The starting design is a 116-residue nanobody that the model cannot place with confidence on its target, bacterial archease. All structures and outcomes here are computed predictions, untested by experiment.

Target: MMKKKYEFINHTADVGIKVWGESLESLFENAAYSMFDILTELDKVKVKESLGVEIEGERTDELLADWLRNLLYKFNGEGYLLREFNIEKISKKGLKAKVGGEKLDLSRHTLRTEIKAVTYHGLEVKKTGQGYEAQIIFDI

Starting nanobody: QLQLVESGGGLVQAGGSLRLSCTASGSTYNMGWFRQGPGKEREFVAYILSNTGRTYYADSVKGRFTISRDNAKNTLYLQMNSLKSEDTAVYYCAANPGALSPDKVWGKGTRVTVSS

Predicted structure:
């Protein structure tokens, strides 16, 4: 059984999710997965390309938002649908990751929910007894 | 139930133009046009996103086709210019009923034949 990565939370005009991970790395990976699973039928996305991601930052909350914004831009600006996420390192200086996916092909892919932006509203990364948890609000 | 009805298909000479329409009977979100040529699989033509109005086109139609929608009339359009014989196909309208809806609804199609 796969562990649950995210669930929707009540929000009025936007889409909110709660995301979990056993580590900061898996939290960031699950957050990215969740965002793309909202955008598309993620099981229809093949991994044809791998892209490197480096993001500078010290604060974990801001780093999570910047991580998701970087990936959202790869879709909105460059047309990538991503399904594999591997955080190689998170440190005081930022993160390094590799992500995998393919260019949007509307013959095979369905675009579901549009995401305009990743917001800072209510954004908080919390350490729990089971690992880490975050709440993310997407502007749709 | 959401229903989509295409119109505007017909016979046209190569180099000509046609405008397809698709009228929706209910709520729609993202919408698009697909086509199926003789003996071929259905292929993507153009798509328009509900919130941003961002458009996408297949490489084979970029610069020749323009997708647009009129939300007041609940109608999707495809302006097809500089038509080629390879554009011959049944053209289908598709829509998502809502932002979180996983399934598209499809119209019955309208035939476009481009003659030399």
């Amino acid at each position: 059984m796969m562990k649950k990565k995210y669930e929707f939370i009540n929000h009025t005009a936007d889409v909110g999710i709660k995301v979990w991970g056993e580590s900061l790395e898996s939290l960031f990976e699950n957050a990215a997965y969740s965002m793309f699973d909202i955008l598309t039928e993620l099981d229809k996305v093949k991994v044809k390309e791998s892209l490197g991601v480096e993001i500078e930052g010290e604060r974990t909350d801001e780093l999570l938002a910047d991580w998701l914004r970087n990936l959202l831009y790869k879709f909105n600006g460059e047309g990538y649908l991503l399904r594999e996420f591997n955080i190689e390192k998170i440190s005081k200086k930022g993160l390094k990751a590799k992500v995998g996916g393919e260019k949007l092909d509307l013959s095979r892919h369905t675009l579901r929910t549009e995401i305009k932006a990743v917001t800072y509203h209510g954004l908080e990364v919390k350490k729990t007894g089971q690992g880490y948890e975050a709440q993310i609000i997407f502007d749709i | 139930q959401l229903q989509l009805v295409e119109s505007g298909g017909g016979l046209v000479q190569a180099g000509g133009s046609l405008r397809l329409s698709c009228t929706a009977s209910g709520s729609t979100y993202n919408m698009g046009w697909f086509r199926q040529g003789p003996g071929k699989e259905r292929e993507f033509v153009a798509y328009i996103l509900s919130n941003t109005g961002r458009t996408y086109y297949a490489d084979s139609v970029k610069g020749r086709f323009t997708i647009s929608r009129d939300n007041a009339k609940n109608t999707l359009y495809l302006q097809m210019n500089s038509l080629k014989s390879e554009d011959t196909a049944v053209y289908y309208c598709a829509a998502n009923p809502g932002a979180l809806s996983p399934d598209k609804v499809w119209g019955k199609g309208t035939r476009v034949t481009v003659s030399s």

Numbering is sequential along each chain rather than by an antibody scheme, and residues belong to the nanobody unless marked as the target's. Each round edits the parent sequence, meaning the best design so far, and is compared with it.

## Round 1: position 49

Q: What does L49N, at the start of CDR2, do?

A: The design ranks lower, and L49 stays. A hydrophobic side chain becomes a polar amide, but neither version has a reliable pose, so contacts cannot explain the drop.

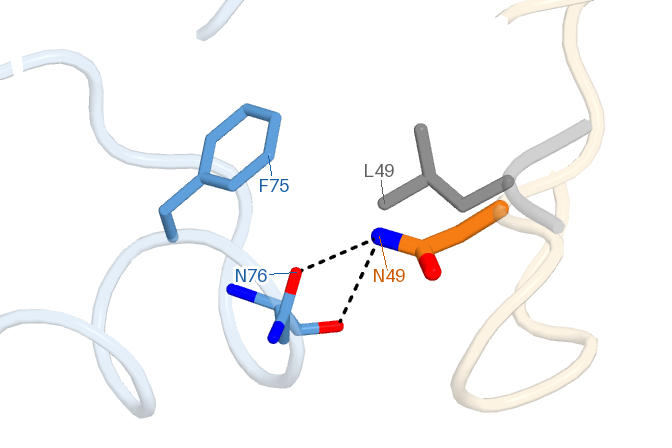
L49N near target F75 and N76, with the old binder laid onto the new pose, the old side chain gray, the new one orange and target residues blue. The close-ups each come from a single predicted structure, whose polar contacts are dashed; only those that persist from model to model count as bonds in the text.

## Round 2: position 52

Q: How does T52S in CDR2 fare?

A: It ranks higher and becomes the parent sequence. The nanobody now has a defined pose, in which S52 hydrogen bonds to target E114 through both backbone and side chain. A hydroxyl suits that carboxylate. Threonine has one too, so losing the methyl group may simply ease the fit.

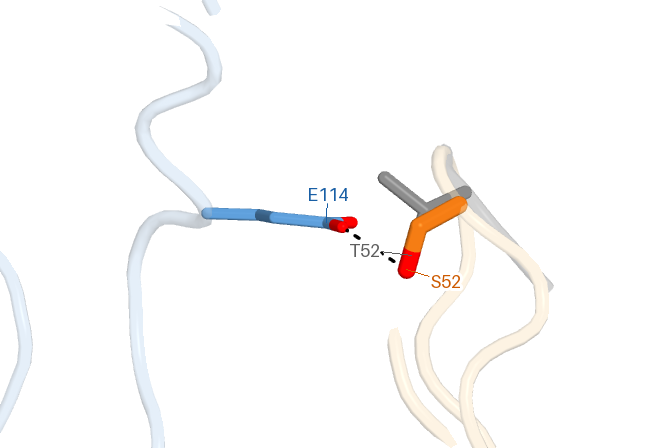
T52S beside target E114.

## Round 3: positions 30, 51 and 52

Q: What follows from N30R in CDR1 with N51R and S52N in CDR2?

A: Binding becomes far less likely by the model, and the edits are dropped. In the parent sequence, N30 hydrogen bonds to the backbone of target L111 and R112, while N51 and S52 bond to target E114. The variant has no dependable placement. Larger side chains may disrupt this close network, though no single edit can be blamed.

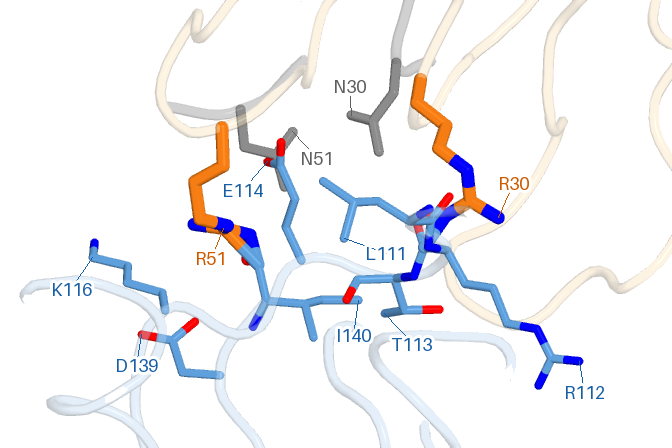
N51R and N30R, with target residues including L111, R112, E114 and K116.

## Round 4: positions 52 and 54

Q: How do S52R and R54L, both in CDR2, affect the design?

A: It ranks far lower, so neither is kept. S52 bonds to target E114 and R54 to the backbone of target N76; after the edits, the pose is uncertain. Arginine may be too long for serine's place despite its complementary charge, and leucine's side chain cannot hydrogen bond.

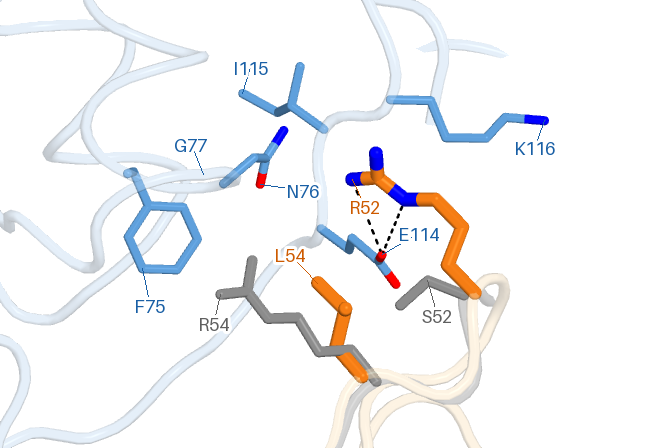
S52R and R54L, with target residues including N76 and E114.

## Round 5: positions 51 and 101

Q: What about N51G in CDR2 with S101L in CDR3?

A: The ranking is about the same, and the parent sequence stands. Glycine preserves the bond to target E114, which uses the backbone at position 51. S101 grazes target R112, whereas L101 finds no consistent partner. Elsewhere, P102 gains packing against target R112 and N30 loses its bond to target L111, changes that may offset each other.

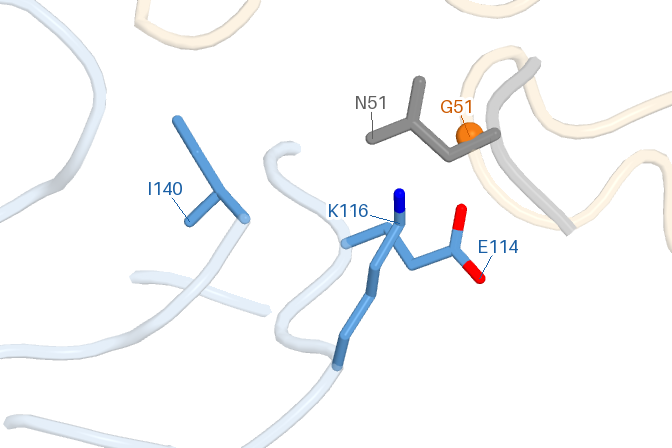
N51G near target E114, K116 and I140.

## Round 6: positions 51, 99 and 102

Q: Where does N51I in CDR2, with A99W and P102E in CDR3, rank?

A: Lower, and all three are discarded. The parent sequence uses the backbones of N51 and A99 to bond to target E114 and T113 respectively, while P102 brushes target R112. The variant cannot be placed reliably, perhaps because added bulk prevents those close backbone approaches.

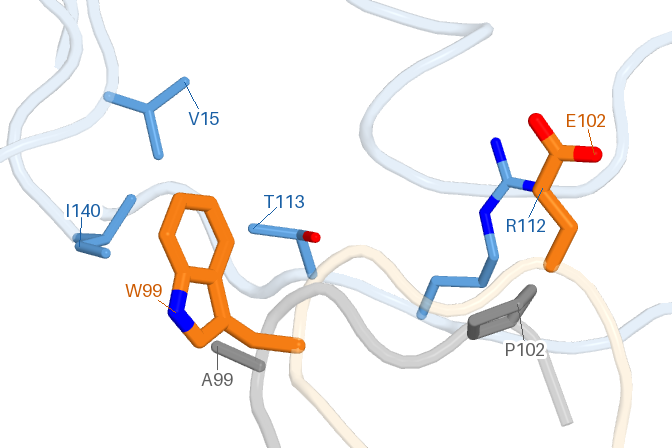
A99W and P102E near target V15, R112, T113 and I140.

## Round 7: positions 51 and 96

Q: What happens when N51G is paired with N96V, at the base of CDR3?

A: The design ranks far higher, and both edits carry forward. Contacts explain little: position 51 trades its backbone bond to target E114 for a light touch, and V96 skims target T110 and L111, where N96 skims only the latter. N51G brings no gain alongside S101L in round 5, which hints at a role for valine, but neither edit is tested alone.

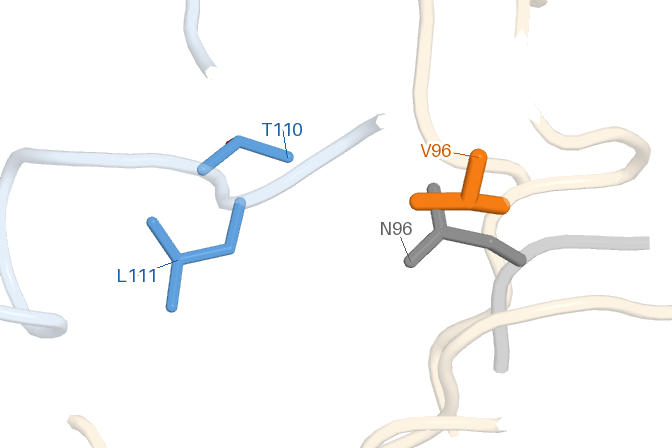
N96V beside target T110 and L111.

## Round 8: position 104

Q: How does K104Y, late in CDR3, compare?

A: It is less likely to bind by the model, so K104 remains. Lysine both packs against target T110 and hydrogen bonds to it; tyrosine keeps only the packing. The lost bond seems to outweigh a new contact between Y47 and target L111.

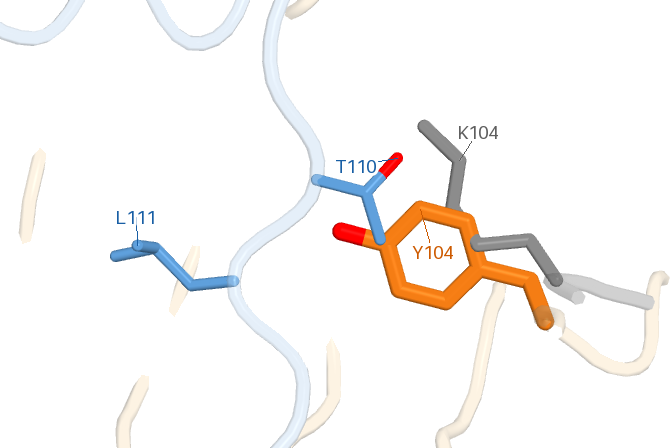
K104Y beside target T110 and L111.

## Round 9: position 101

Q: What does S101I in CDR3 do alone?

A: It ranks lower and is set aside. Both side chains only graze target R112, so contacts offer no clear reason. Isoleucine may add hydrophobic surface without burying it.

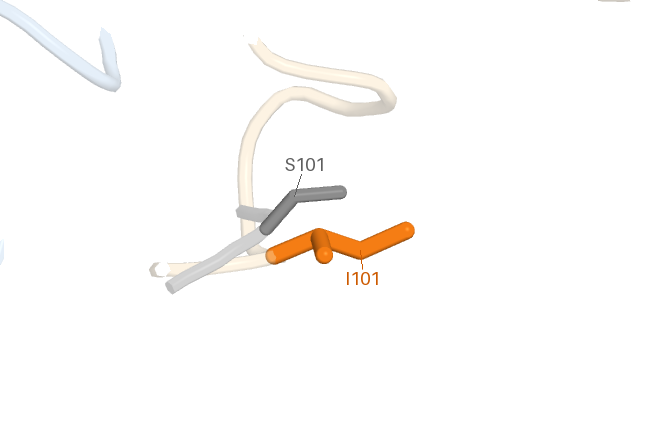
S101I, with no target residue close enough to be drawn.

## Round 10: positions 29 and 102

Q: How do Y29N in CDR1 and P102S in CDR3 fare together?

A: They rank higher and enter the parent sequence. Y29 rests against target R112, whereas N29 only brushes target R112 and T113. Position 102 stays lightly on target R112 but leaves target E41, and A99 loses a backbone bond to target T113. These thinner contacts do not account for the gain.

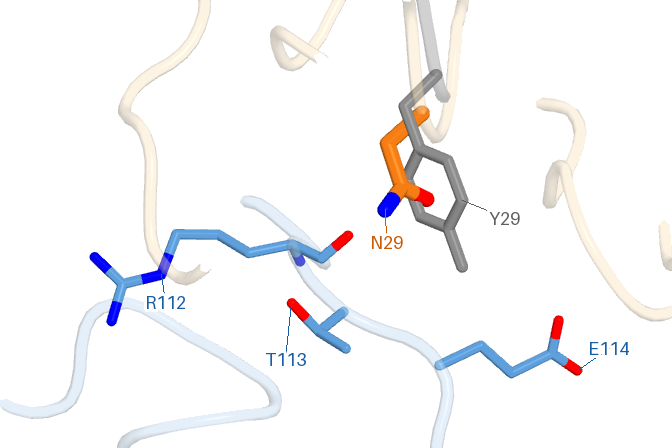
Y29N near target R112, T113 and E114.

## Round 11: position 49

Q: What is the effect of L49F in CDR2?

A: The design ranks far lower, and leucine is retained. Both residues pack against target L111 and E114, but CDR3 contacts shift. L100 loses target V15, while A99 regains its bond to target T113, S102 meets target E41, and D103 escapes that residue's like charge. Several of these changes look helpful, so it is only a guess that the larger ring disturbs the overall fit.

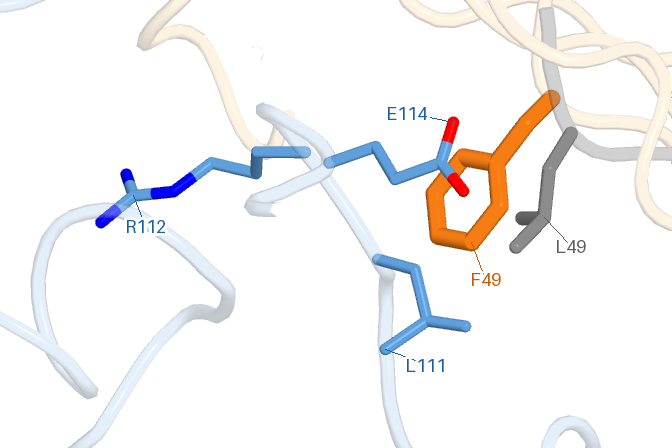
L49F beside target L111, R112 and E114.

## Round 12: positions 51 and 101

Q: What comes of G51D in CDR2 with S101I in CDR3?

A: By the model, binding is far less likely; both are dropped. G51, whose backbone bonds to target E114 in this parent sequence, gives way to a carboxylate close to that acidic residue. Repulsion is a plausible cost. I101 firms up light contacts with target F8, I38 and R112, yet round 9 suggests it may share the blame.

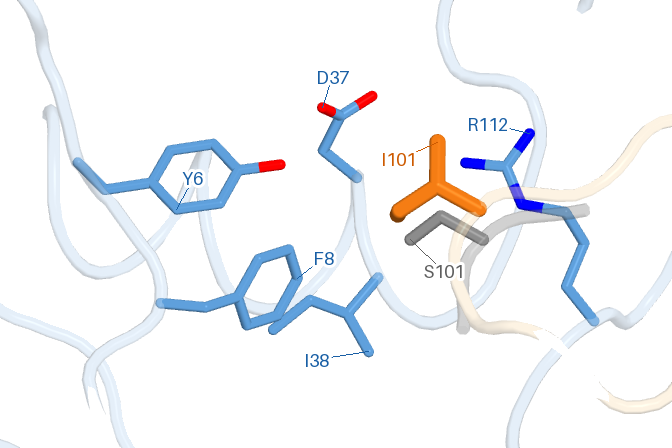
S101I among target Y6, F8, D37, I38 and R112.

## Round 13: positions 50, 99 and 101

Q: How does S50R in CDR2, combined with A99E and S101L in CDR3, rank?

A: Higher, and all three are adopted. Positions 50 and 99 have no persistent target contact before or after. L101 packs against target F8 and R112, which serine only skims, and N29 gains a bond to the backbone of target R112. Leucine suits the aromatic ring, but its contribution is not isolated.

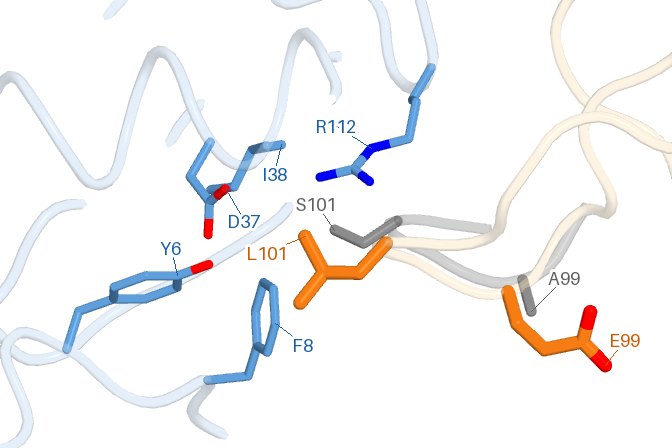
S101L and A99E, with target Y6, F8, D37, I38 and R112.

## Round 14: positions 47 and 52

Q: What do Y47M, just before CDR2, and S52N, within it, do?

A: The pair ranks far lower and is rejected. Methionine keeps tyrosine's packing against target L106 and L111 but loses its hydrogen bond to the latter's backbone. N52 loses both of serine's bonds to target E114. L49, R54 and Y56 also shed contacts, and new backbone bonds from G51 and S102 apparently cannot compensate.

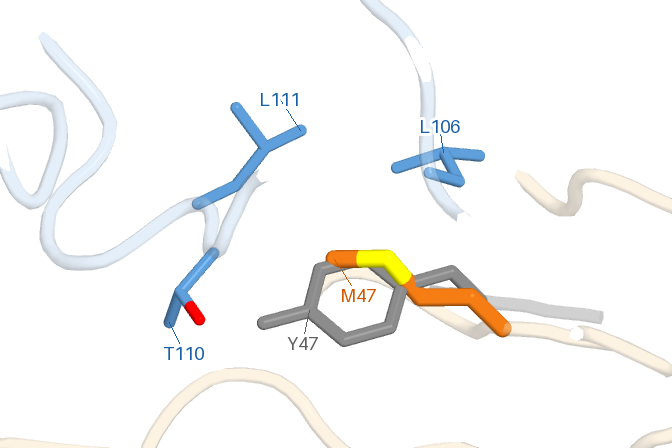
Y47M beside target L106, T110 and L111.

## Round 15: positions 56 and 100

Q: What results from Y56V, just after CDR2, with L100V in CDR3?

A: The model finds binding far less likely, and the parent sequence is unchanged. Y56 covers target L104, L106 and L111, while valine reaches only target L106. L100 spans target F8, V15 and T113, while valine keeps only target F8. L49 and R54 lose contacts too, though G51 gains a bond. Valine is probably too short for these largely hydrophobic patches.

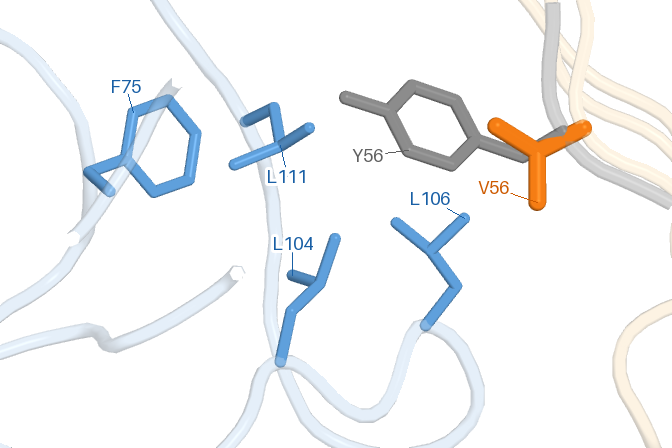
Y56V near target F75, L104, L106 and L111.

## Round 16: positions 29 and 52

Q: How do N29Y and T52S's reverse, S52T, which restore starting residues in CDR1 and CDR2, fare?

A: They rank lower and are not kept. Y29 packs along target R112, T113 and E114 but lacks asparagine's bond to the backbone of target R112. T52 keeps both bonds to target E114, and G51 adds one. The cost may lie in the lost bond or in threonine's extra methyl group.

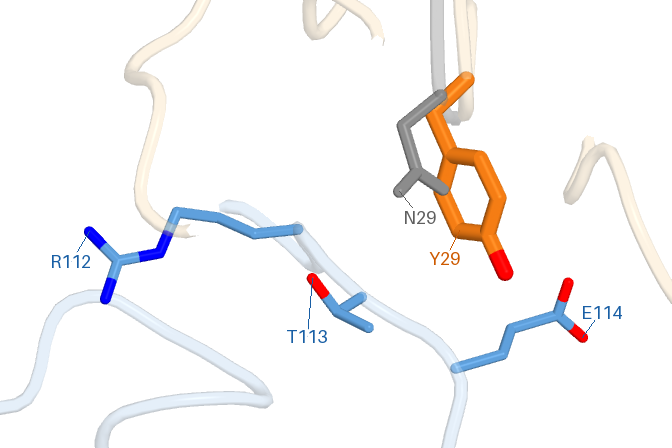
N29Y beside target R112, T113 and E114.

## The final design

The best design comes from round 13 and carries Y29N, S50R, N51G, T52S, N96V, A99E, S101L and P102S. It ranks far higher than the start, with a confidently predicted interface.

Final nanobody: QLQLVESGGGLVQAGGSLRLSCTASGSTNNMGWFRQGPGKEREFVAYILRGSGRTYYADSVKGRFTISRDNAKNTLYLQMNSLKSEDTAVYYCAAVPGELLSDKVWGKGTRVTVSS

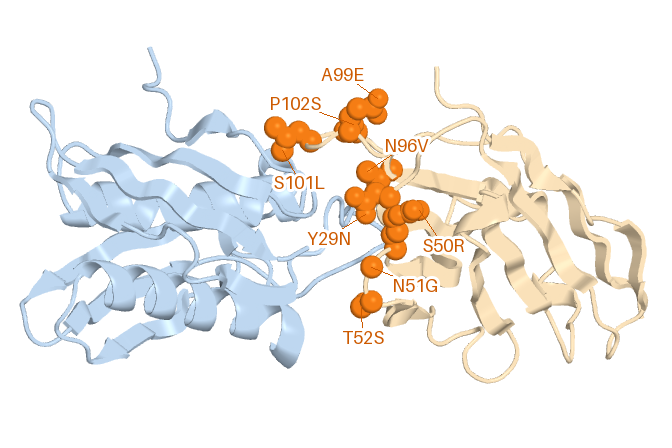
The final complex, with the target pale blue, the binder pale orange and side chains that differ from the start as orange spheres.

The predictions favor hydrogen bonding along target residues 110 to 114: asparagines at 29 and 30 and tyrosine at 47 for the target backbone, serine at 52 for target E114, and lysine at 104 for target T110. R54 adds a bond to the backbone of target N76, and D103 forms a salt bridge with target R112 despite lying near target E41.

They also favor covering two hydrophobic patches. F44, Y47, L49 and Y56 lie over the one formed by target L104, L106 and L111, while leucines at 100 and 101 cover the one around target F8. Glycine at 51 and valine at 96, which ends up against target R112, are favored as a pair.

By the model, it is best to avoid asparagine or phenylalanine at 49, isoleucine at 101 and tyrosine at 104. Combined edits also argue, less directly, against an acid at 51 beside target E114, larger side chains at 30 and 52, losing the hydroxyl at 47, and shortening the side chains at 56 and 100.